# Fitting a minibinder to a phage connector protein

The target was a phage gp6-like head-tail connector protein, from a family that helps join a phage's head to its tail. Its binding site was a largely helical surface, with hydrophobic side chains bordered by polar residues and loops.

Target sequence: MVSLEEVKLYLKVEHDEEDDLLEQLMEASHQLCEAILRQTSDSDVLKTAVLYGVAYLYEHREVANHKELKETLYHLLLAERKDVF

Starting 92-residue minibinder: HNGLSREELERILRILRRINRGGWEAFKALVKAIREAMEIVERAREREGGKSKRLSRLLKILLKIKFAIINGHLKFALAVSRATRLTKRMMQ

The predicted pose of the binder on its target:
Amino acid sequence: MVSLEEVKLYLKVEHDEEDDLLEQLMEASHQLCEAILRQTSDSDVLKTAVLYGVAYLYEHREVANHKELKETLYHLLLAERKDVF
Amino acid sequence: HNGLSREELERILRILRRINRGGWEAFKALVKAIREAMEIVERAREREGGKSKRLSRLLKILLKIKFAIINGHLKFALAVSRATRLTKRMMQ
């Protein structure tokens, strides 16, 4: 799983003032990716998708398009997606 | 001049922090609960060899609930963040 430190490096956030928000976005992005994937995973692809989701939500926090985000994450995770239901 | 005293703005910030913490704890509890429900249904599906249409339908509905929980929390957290930032700007 990605860490708060990794997310802050990725986003170039150098302060601690939004740590609580970032943690909430990290957990929400992780849950969204796992829901799309239909399973849990520790793969590098999942970690990359979670980072993308956090960055998207943080950069677009005023007008985020959750449908567009879900579609992008779906394509990133397609090869690992569980097919059983 | 914004119509609110500094004391009132500081009180609003404390309230927003309380709302944020409550929502975050609720989100974590809801995710744990829906995961538990989905695990129960998935185990039952596996015991029946994955052939039960009713169990597959139930699992899909639970997944829709999980998406709703996630999307709802995202809207909540971002709205609280916006309110917090505005309140802080009004205190400068």
């Amino acid at each position: 799983m990605v860490s708060l430190e990794e997310v802050k490096l990725y986003l170039k956030v150098e302060h601690d003032e939004e740590d609580d928000l970032l943690e909430q976005l990290m957990e929400a992005s992780h849950q969204l990716c796992e829901a799309i994937l239909r399973q849990t995973s520790d793969s590098d692809v999942l970690k990359t998708a979670v980072l993308y989701g956090v960055a998207y939500l943080y950069e677009h926090r005023e007008v985020a398009n959750h449908k567009e985000l879900k579609e992008t994450l779906y394509h990133l995770l397609l090869a690992e997606r569980k097919d059983v239901f | 001049h914004n119509g609110l005293s500094r004391e009132e703005l500081e009180r609003i910030l404390r309230i927003l922090r309380r709302i944020n913490r409550g929502g975050w704890e609720a989100f974590k509890a809801l995710v744990k609960a829906i995961r538990e429900a989905m695990e129960i249904v998935e185990r039952a599906r596996e015991r029946e060899g994955g052939k039960s249409k009713r169990l597959s339908r139930l699992l899909k509905i639970l997944l829709k609930i999980k998406f709703a929980i996630i999307n709802g929390h995202l809207k909540f957290a971002l709205a609280v963040s916006r309110a917090t930032r505005l309140t802080k700007r009004m205190m400068q």

All structures and binding outcomes here were predicted, not measured. Each mutant was made from, and compared with, the current lead, meaning the best design up to that point. Residues belong to the binder unless marked as the target's.

## Along the second helix

The first mutant combined Ile70 to Tyr with Arg85 to Tyr. Ile70 had nestled against target Ala28, Gln31 and Leu32, while Arg85 formed a salt bridge with target Glu62. Affinity was estimated to be far lower than the starting design's. No reliable binding pose emerged, perhaps because of crowding at 70, the lost charge at 85, or both.

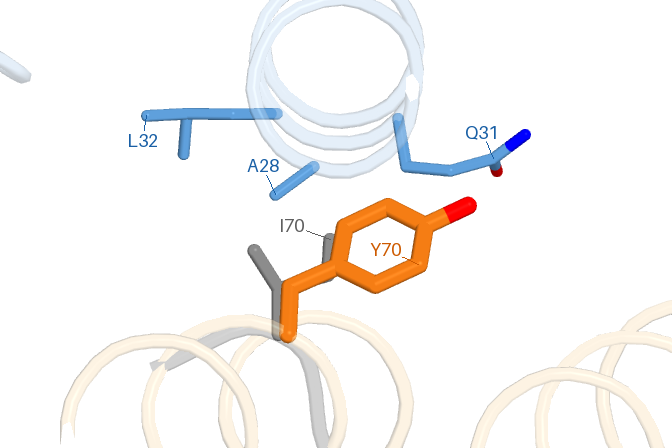
Ile70 to Tyr, overlaid on the earlier pose by target Ala28, Gln31 and Leu32, with the old side chain gray, the new one orange and target residues blue. These views use one predicted model apiece and draw its polar contacts as dashes; a bond that most other predictions lack is treated as absent in the text.

Leu63 to Met came with Ala77 to Asn. The leucine had touched target Ala35 and Phe85, and the alanine grazed target Leu21 and Gln24. The computed verdict was much worse binding. The binder found no convincing placement, possibly because asparagine needed more room than alanine.

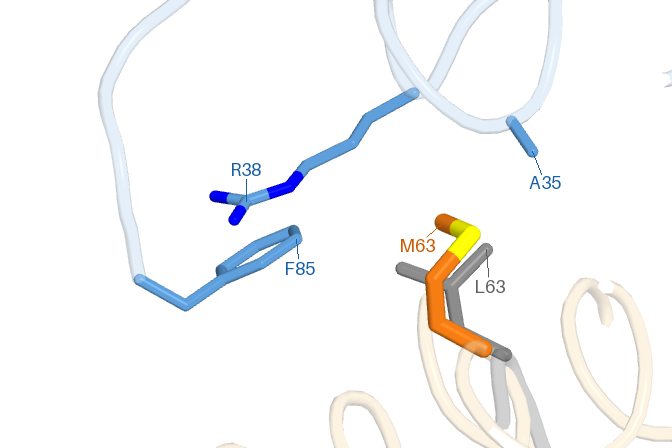
Leu63 to Met, with target Ala35, Arg38 and Phe85.

Arg82 to Tyr replaced a side chain that hydrogen-bonded to the backbone of target Arg61 and lay against target Glu62. With this replacement, the binder was predicted to bind more tightly, and it became the current lead. Tyrosine only brushed target Glu62, so the contacts did not explain the gain.

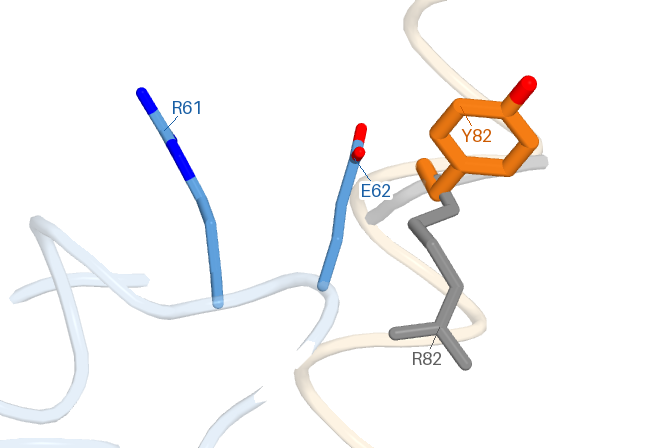
Arg82 to Tyr, with target Arg61 and Glu62.

Leu74 to Ile reshaped a residue resting on target Ala28, Leu57 and His66. This gave a stronger predicted binder and was carried forward. Isoleucine kept the same partners, while Lys75 reached target His66 and Lys66 lost its hydrogen bond to target Gln31. Branching nearer the backbone may have suited this mostly hydrophobic patch.

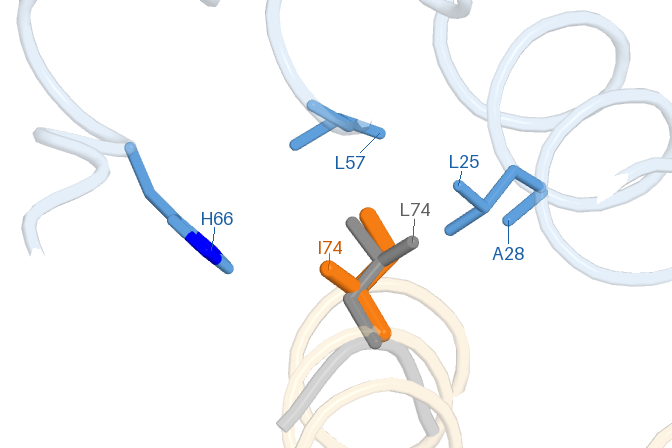
Leu74 to Ile, with target Leu25, Ala28, Leu57 and His66.

Next came Leu63 to Arg and Ala77 to Glu, at positions then touching target Ala35 and Gln24, respectively. As modeled, the pair appeared to impair binding severely. No dependable pose remained, plausibly because long, charged side chains fit poorly where nonpolar ones had sat.

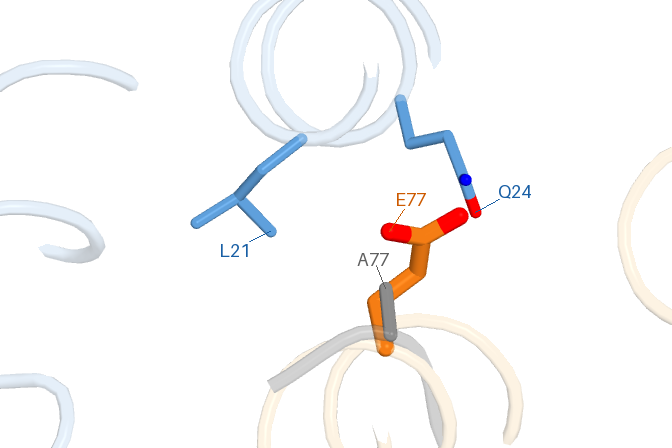
Ala77 to Glu, overlaid on the earlier pose by target Leu21 and Gln24.

Leu63 to Tyr, beside target Ala35, was paired with Ile74 to Val, against target Ala28, Leu57 and His66. Estimated affinity was close to that of the current lead, which stayed. Tyrosine added contacts with target Arg38 and Phe85, while the shorter valine lost target Ala28, so the effects may have canceled.

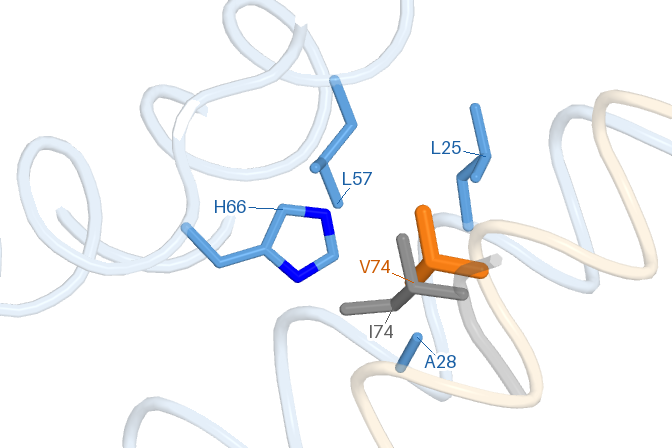
Ile74 to Val, with target Leu25, Ala28, Leu57 and His66.

## The flanks and middle of the helical face

Ser81 to Leu enlarged a small residue lying against target Leu21. The predicted verdict was a steep decline in binding. No credible pose was found, suggesting that the helices approached too closely here to admit leucine, even beside a hydrophobic partner.

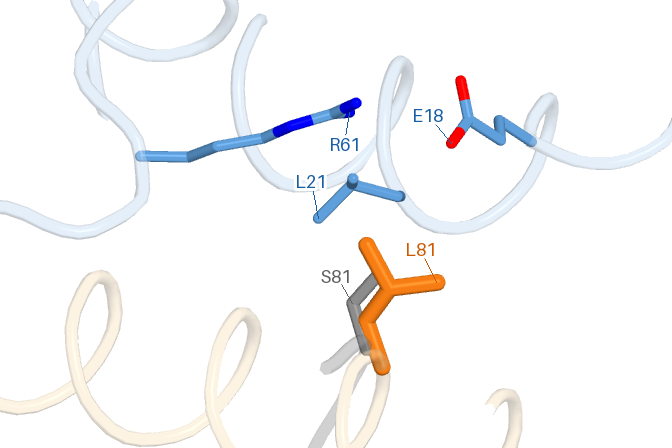
Ser81 to Leu, with target Glu18, Leu21 and Arg61.

Leu59 to Ile altered a residue with no consistent target contact in the current lead. The mutant was expected to bind as before and was not kept. Isoleucine only skimmed target Arg38, probably burying little extra surface, and a new hydrogen bond from Asn71 to target His66 brought no evident benefit.

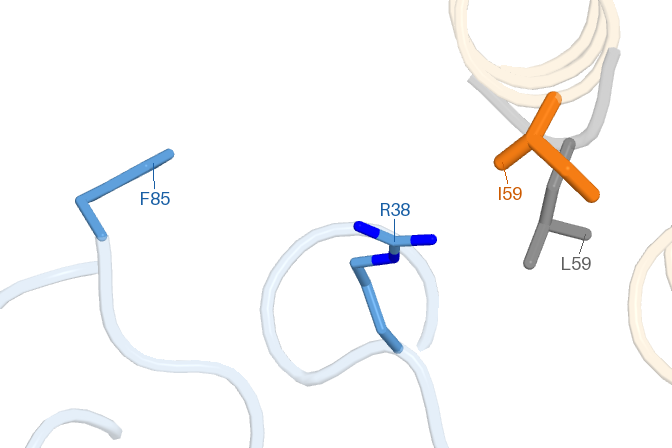
Leu59 to Ile, with target Arg38 and Phe85.

His73 to Gln accompanied Arg85 to Asp. The histidine had hydrogen-bonded to target Gln24, and the arginine paired with target Glu18 while lying against target Arg61. The result was a far weaker predicted binder, with no trustworthy pose. Reversing a charge near target Glu18 and Glu62 was a plausible cause, though neither replacement was tested alone.

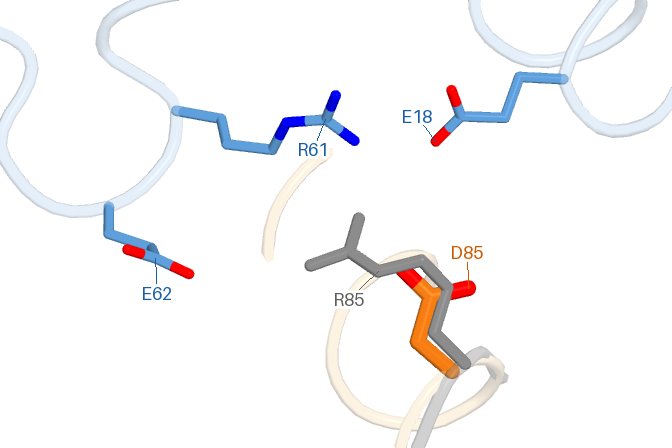
Arg85 to Asp, overlaid on the earlier pose by target Glu18, Arg61 and Glu62.

Phe67 to Met was combined with Leu78 to Val. The ring had covered target Leu32, Ala35, Ile36 and Lys70, and the leucine met target Leu25 and Arg61. Modeled binding appeared essentially unaffected, and the current lead stood. Methionine retained target Leu32 and Lys70, and valine retained target Arg61, apparently enough packing for these positions.

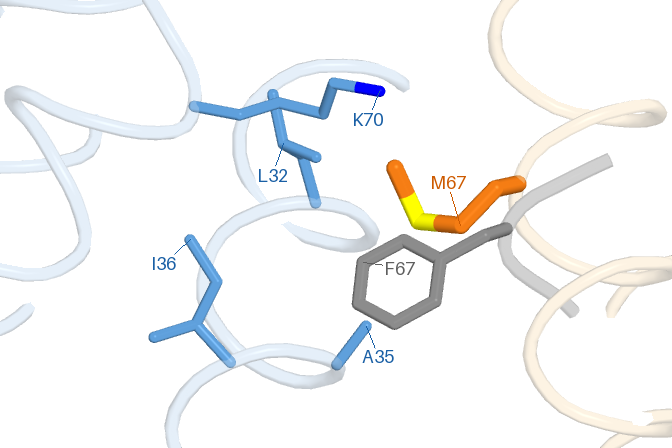
Phe67 to Met, with target Leu32, Ala35, Ile36 and Lys70.

His73 to Tyr changed a hydrogen-bonding partner of target Gln24. Affinity was estimated to be about level, so histidine stayed. Tyrosine both bonded to and leaned on that glutamine, suggesting that either polar ring could serve.

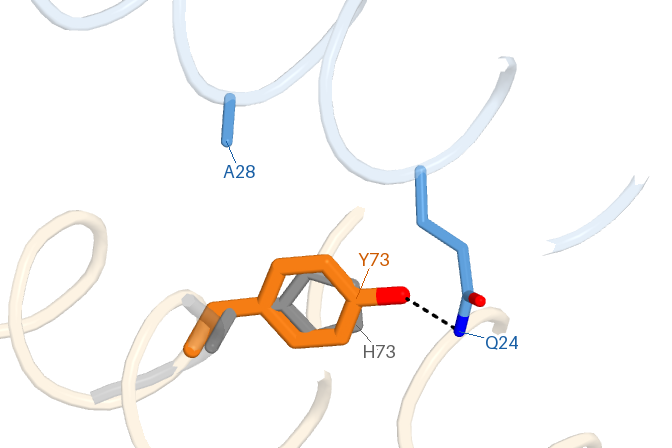
His73 to Tyr, with target Gln24 and Ala28.

## The target's tail and charged loop

Arg45 to Tyr, in the first helix, came with the reversal Tyr82 to Arg. Arg45 had lacked a stable target contact, and Tyr82 only brushed target Glu62. With both in place, the binder was predicted to hold more tightly and became the current lead. Tyr45 hydrogen-bonded to the backbone of target Val84 and lay against target Phe85, while Arg82 regained its original contacts. The new grip on the target's C-terminal tail may have helped, but its effect was not isolated.

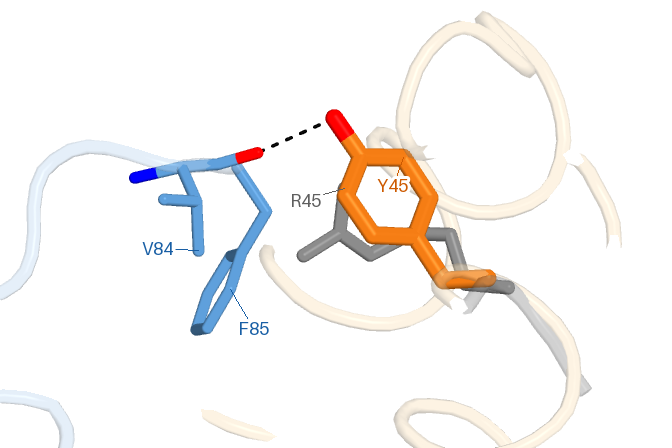
Arg45 to Tyr, with target Val84 and Phe85.

Leu78 to Ile was joined by Arg85 to Asp. Leu78 had touched target Leu25 and Arg61, while Arg85 bridged target Glu18 and Glu62. This made a much weaker predicted binder. The pose shifted, putting Ile78 on target Leu9 and Tyr10, and Asp85 near the similarly charged target Glu14. Losing the salt bridges may have unmoored this end of the helix.

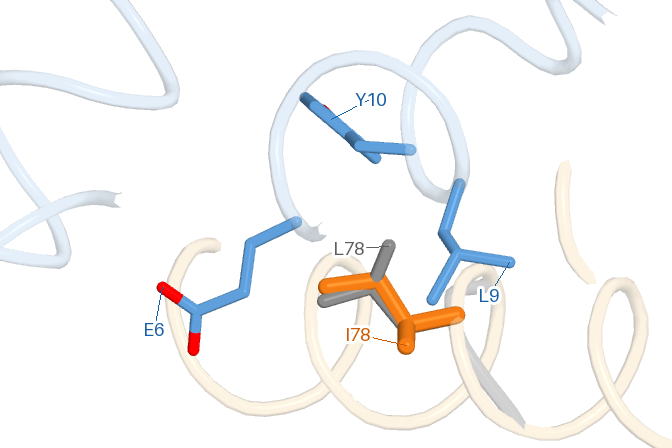
Leu78 to Ile, with the old binder overlaid on the new pose by target Glu6, Leu9 and Tyr10.

Lys66 to Trp and Arg82 to Val replaced residues that hydrogen-bonded to target Gln31 and the backbone of target Arg61, respectively. In the model, they appeared to weaken binding greatly. Tryptophan kept its position's hydrogen bond, but valine made no lasting contact, and Arg85 lost its bridge to target Glu62. A looser hold on that loop was one possible reason.

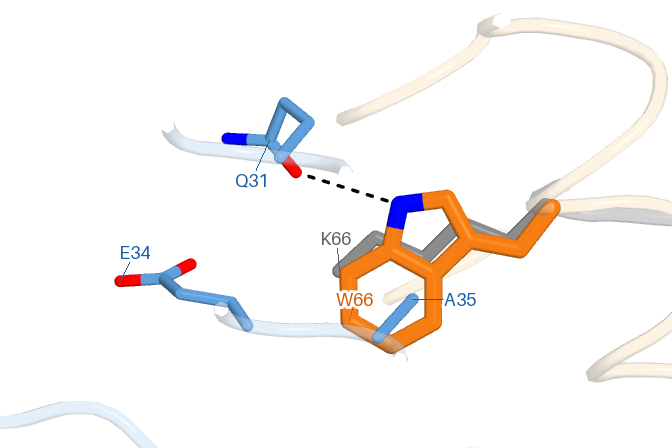
Lys66 to Trp, with target Gln31, Glu34 and Ala35.

## The central patch and its rim

Ile70 to Arg changed the residue seated on target Ala28, Gln31 and Leu32. Estimated affinity fell far below the current lead's. No reliable pose emerged, probably because this snug patch could not accommodate a long, charged side chain.

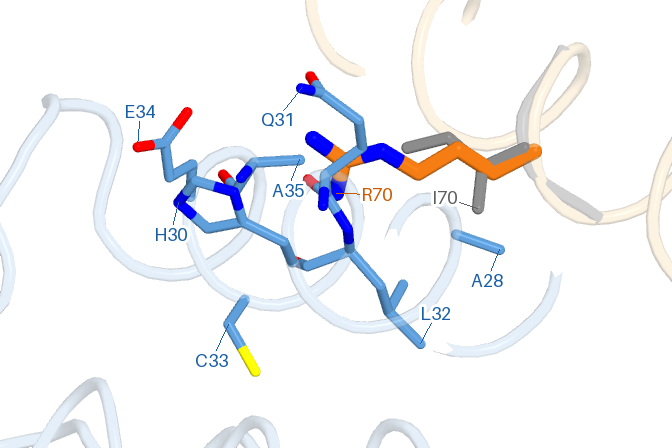
Ile70 to Arg, overlaid on the earlier pose near target Ala28, Gln31, Leu32 and Ala35.

Leu63 to Ile came with Ile74 to Glu. Leu63 had contacted target Ala35 and Arg38, and Ile74 target Ala28 and Leu57. The computed verdict was worse binding. Ile63 touched target Arg38 and Phe85, while Glu74 kept its position's partners and hydrogen-bonded to target His66. That bond may not have repaid the cost of partly burying a charge.

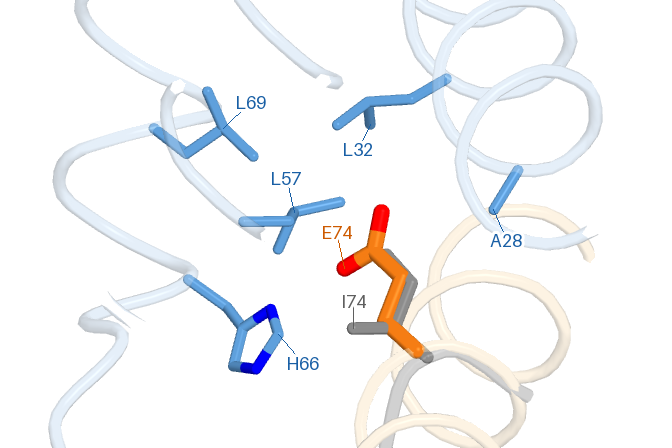
Ile74 to Glu, with target Ala28, Leu32, Leu57, His66 and Leu69.

Trp24 to Tyr swapped a first-helix ring lying across target Gln24 and Glu27. The mutant was expected to bind much as before and was not adopted. Tyrosine met the same residues, so a smaller ring seemed sufficient.

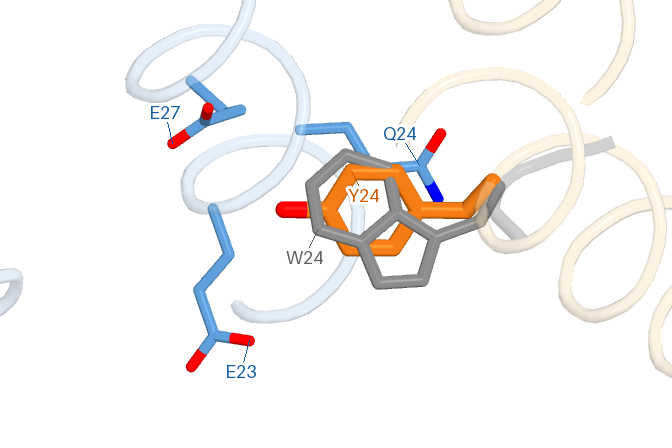
Trp24 to Tyr, with target Glu23, Gln24 and Glu27.

Leu59 to Trp was paired with Asn71 to Glu. Leu59 by then touched target Phe85, while Asn71 had no regular target partner. This was a stronger predicted binder and became the current lead. Tryptophan spanned target Arg38 and Phe85, Glu71 formed a salt bridge with target Lys70, and Ser56 hydrogen-bonded to the backbone of target Phe85. Broader packing, charge pairing or both could explain the gain.

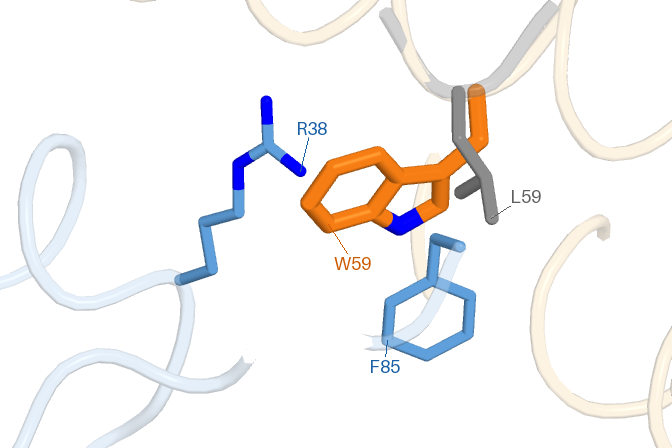
Leu59 to Trp, with target Arg38 and Phe85.

Ile70 to Gln put a neutral, polar side chain where isoleucine met target Ala28, Gln31 and Leu32. Modeled binding appeared badly impaired, with no convincing pose. Together with the tyrosine and arginine mutants, this suggested a need for compact, nonpolar packing.

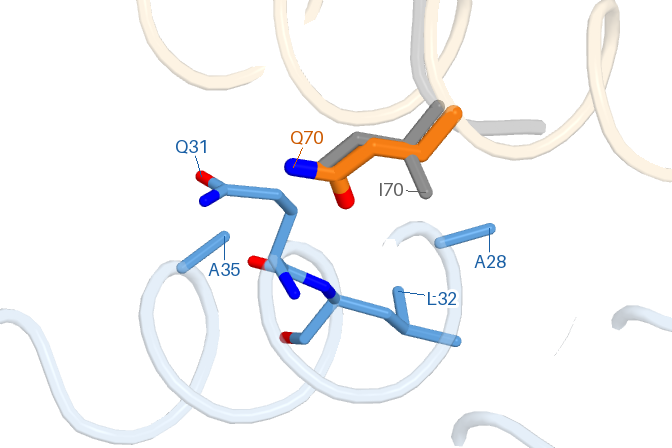
Ile70 to Gln, with target Ala28, Gln31, Leu32 and Ala35.

## The whole interface

The best design carried Arg45 to Tyr, Leu59 to Trp, Asn71 to Glu and Leu74 to Ile, with position 82 back at arginine. It was predicted to bind far better than the start, through a confidently modeled interface.

Final sequence: HNGLSREELERILRILRRINRGGWEAFKALVKAIREAMEIVERAYEREGGKSKRLSRLWKILLKIKFAIIEGHIKFALAVSRATRLTKRMMQ

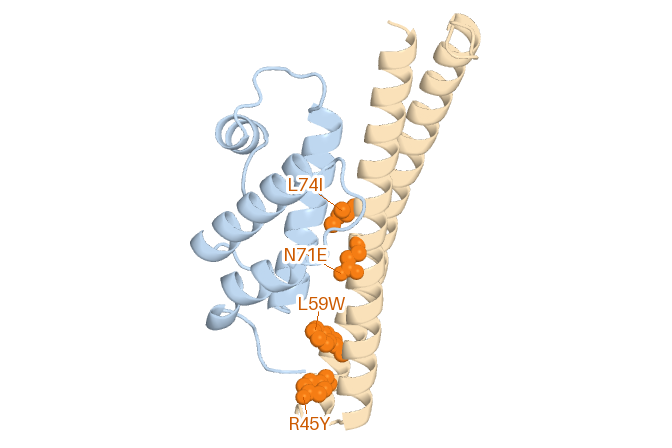
The final complex, with the target pale blue, the binder pale orange and side chains that differ from the start as orange spheres.

The predictions favored a hydrophobic center, with Ile70 on target Ala28, Gln31 and Leu32, and Ile74 reaching target Leu57. Leu63, Phe67 and Leu78 extended that face and tolerated some uncharged alternatives. At the rim, the favored design offered rings at 24 and 73 to target Gln24, aromatics at 45 and 59 to target Phe85, Glu71 to target Lys70, and Arg85 to target Glu18 and Glu62. Position 82 accepted arginine or tyrosine.

The predictions argued most directly against polar or charged residues at 70 and bulk at 81. From paired replacements, and so less certainly, they also favored keeping 77 small and avoiding valine at 82 or a negative charge at 74 or 85.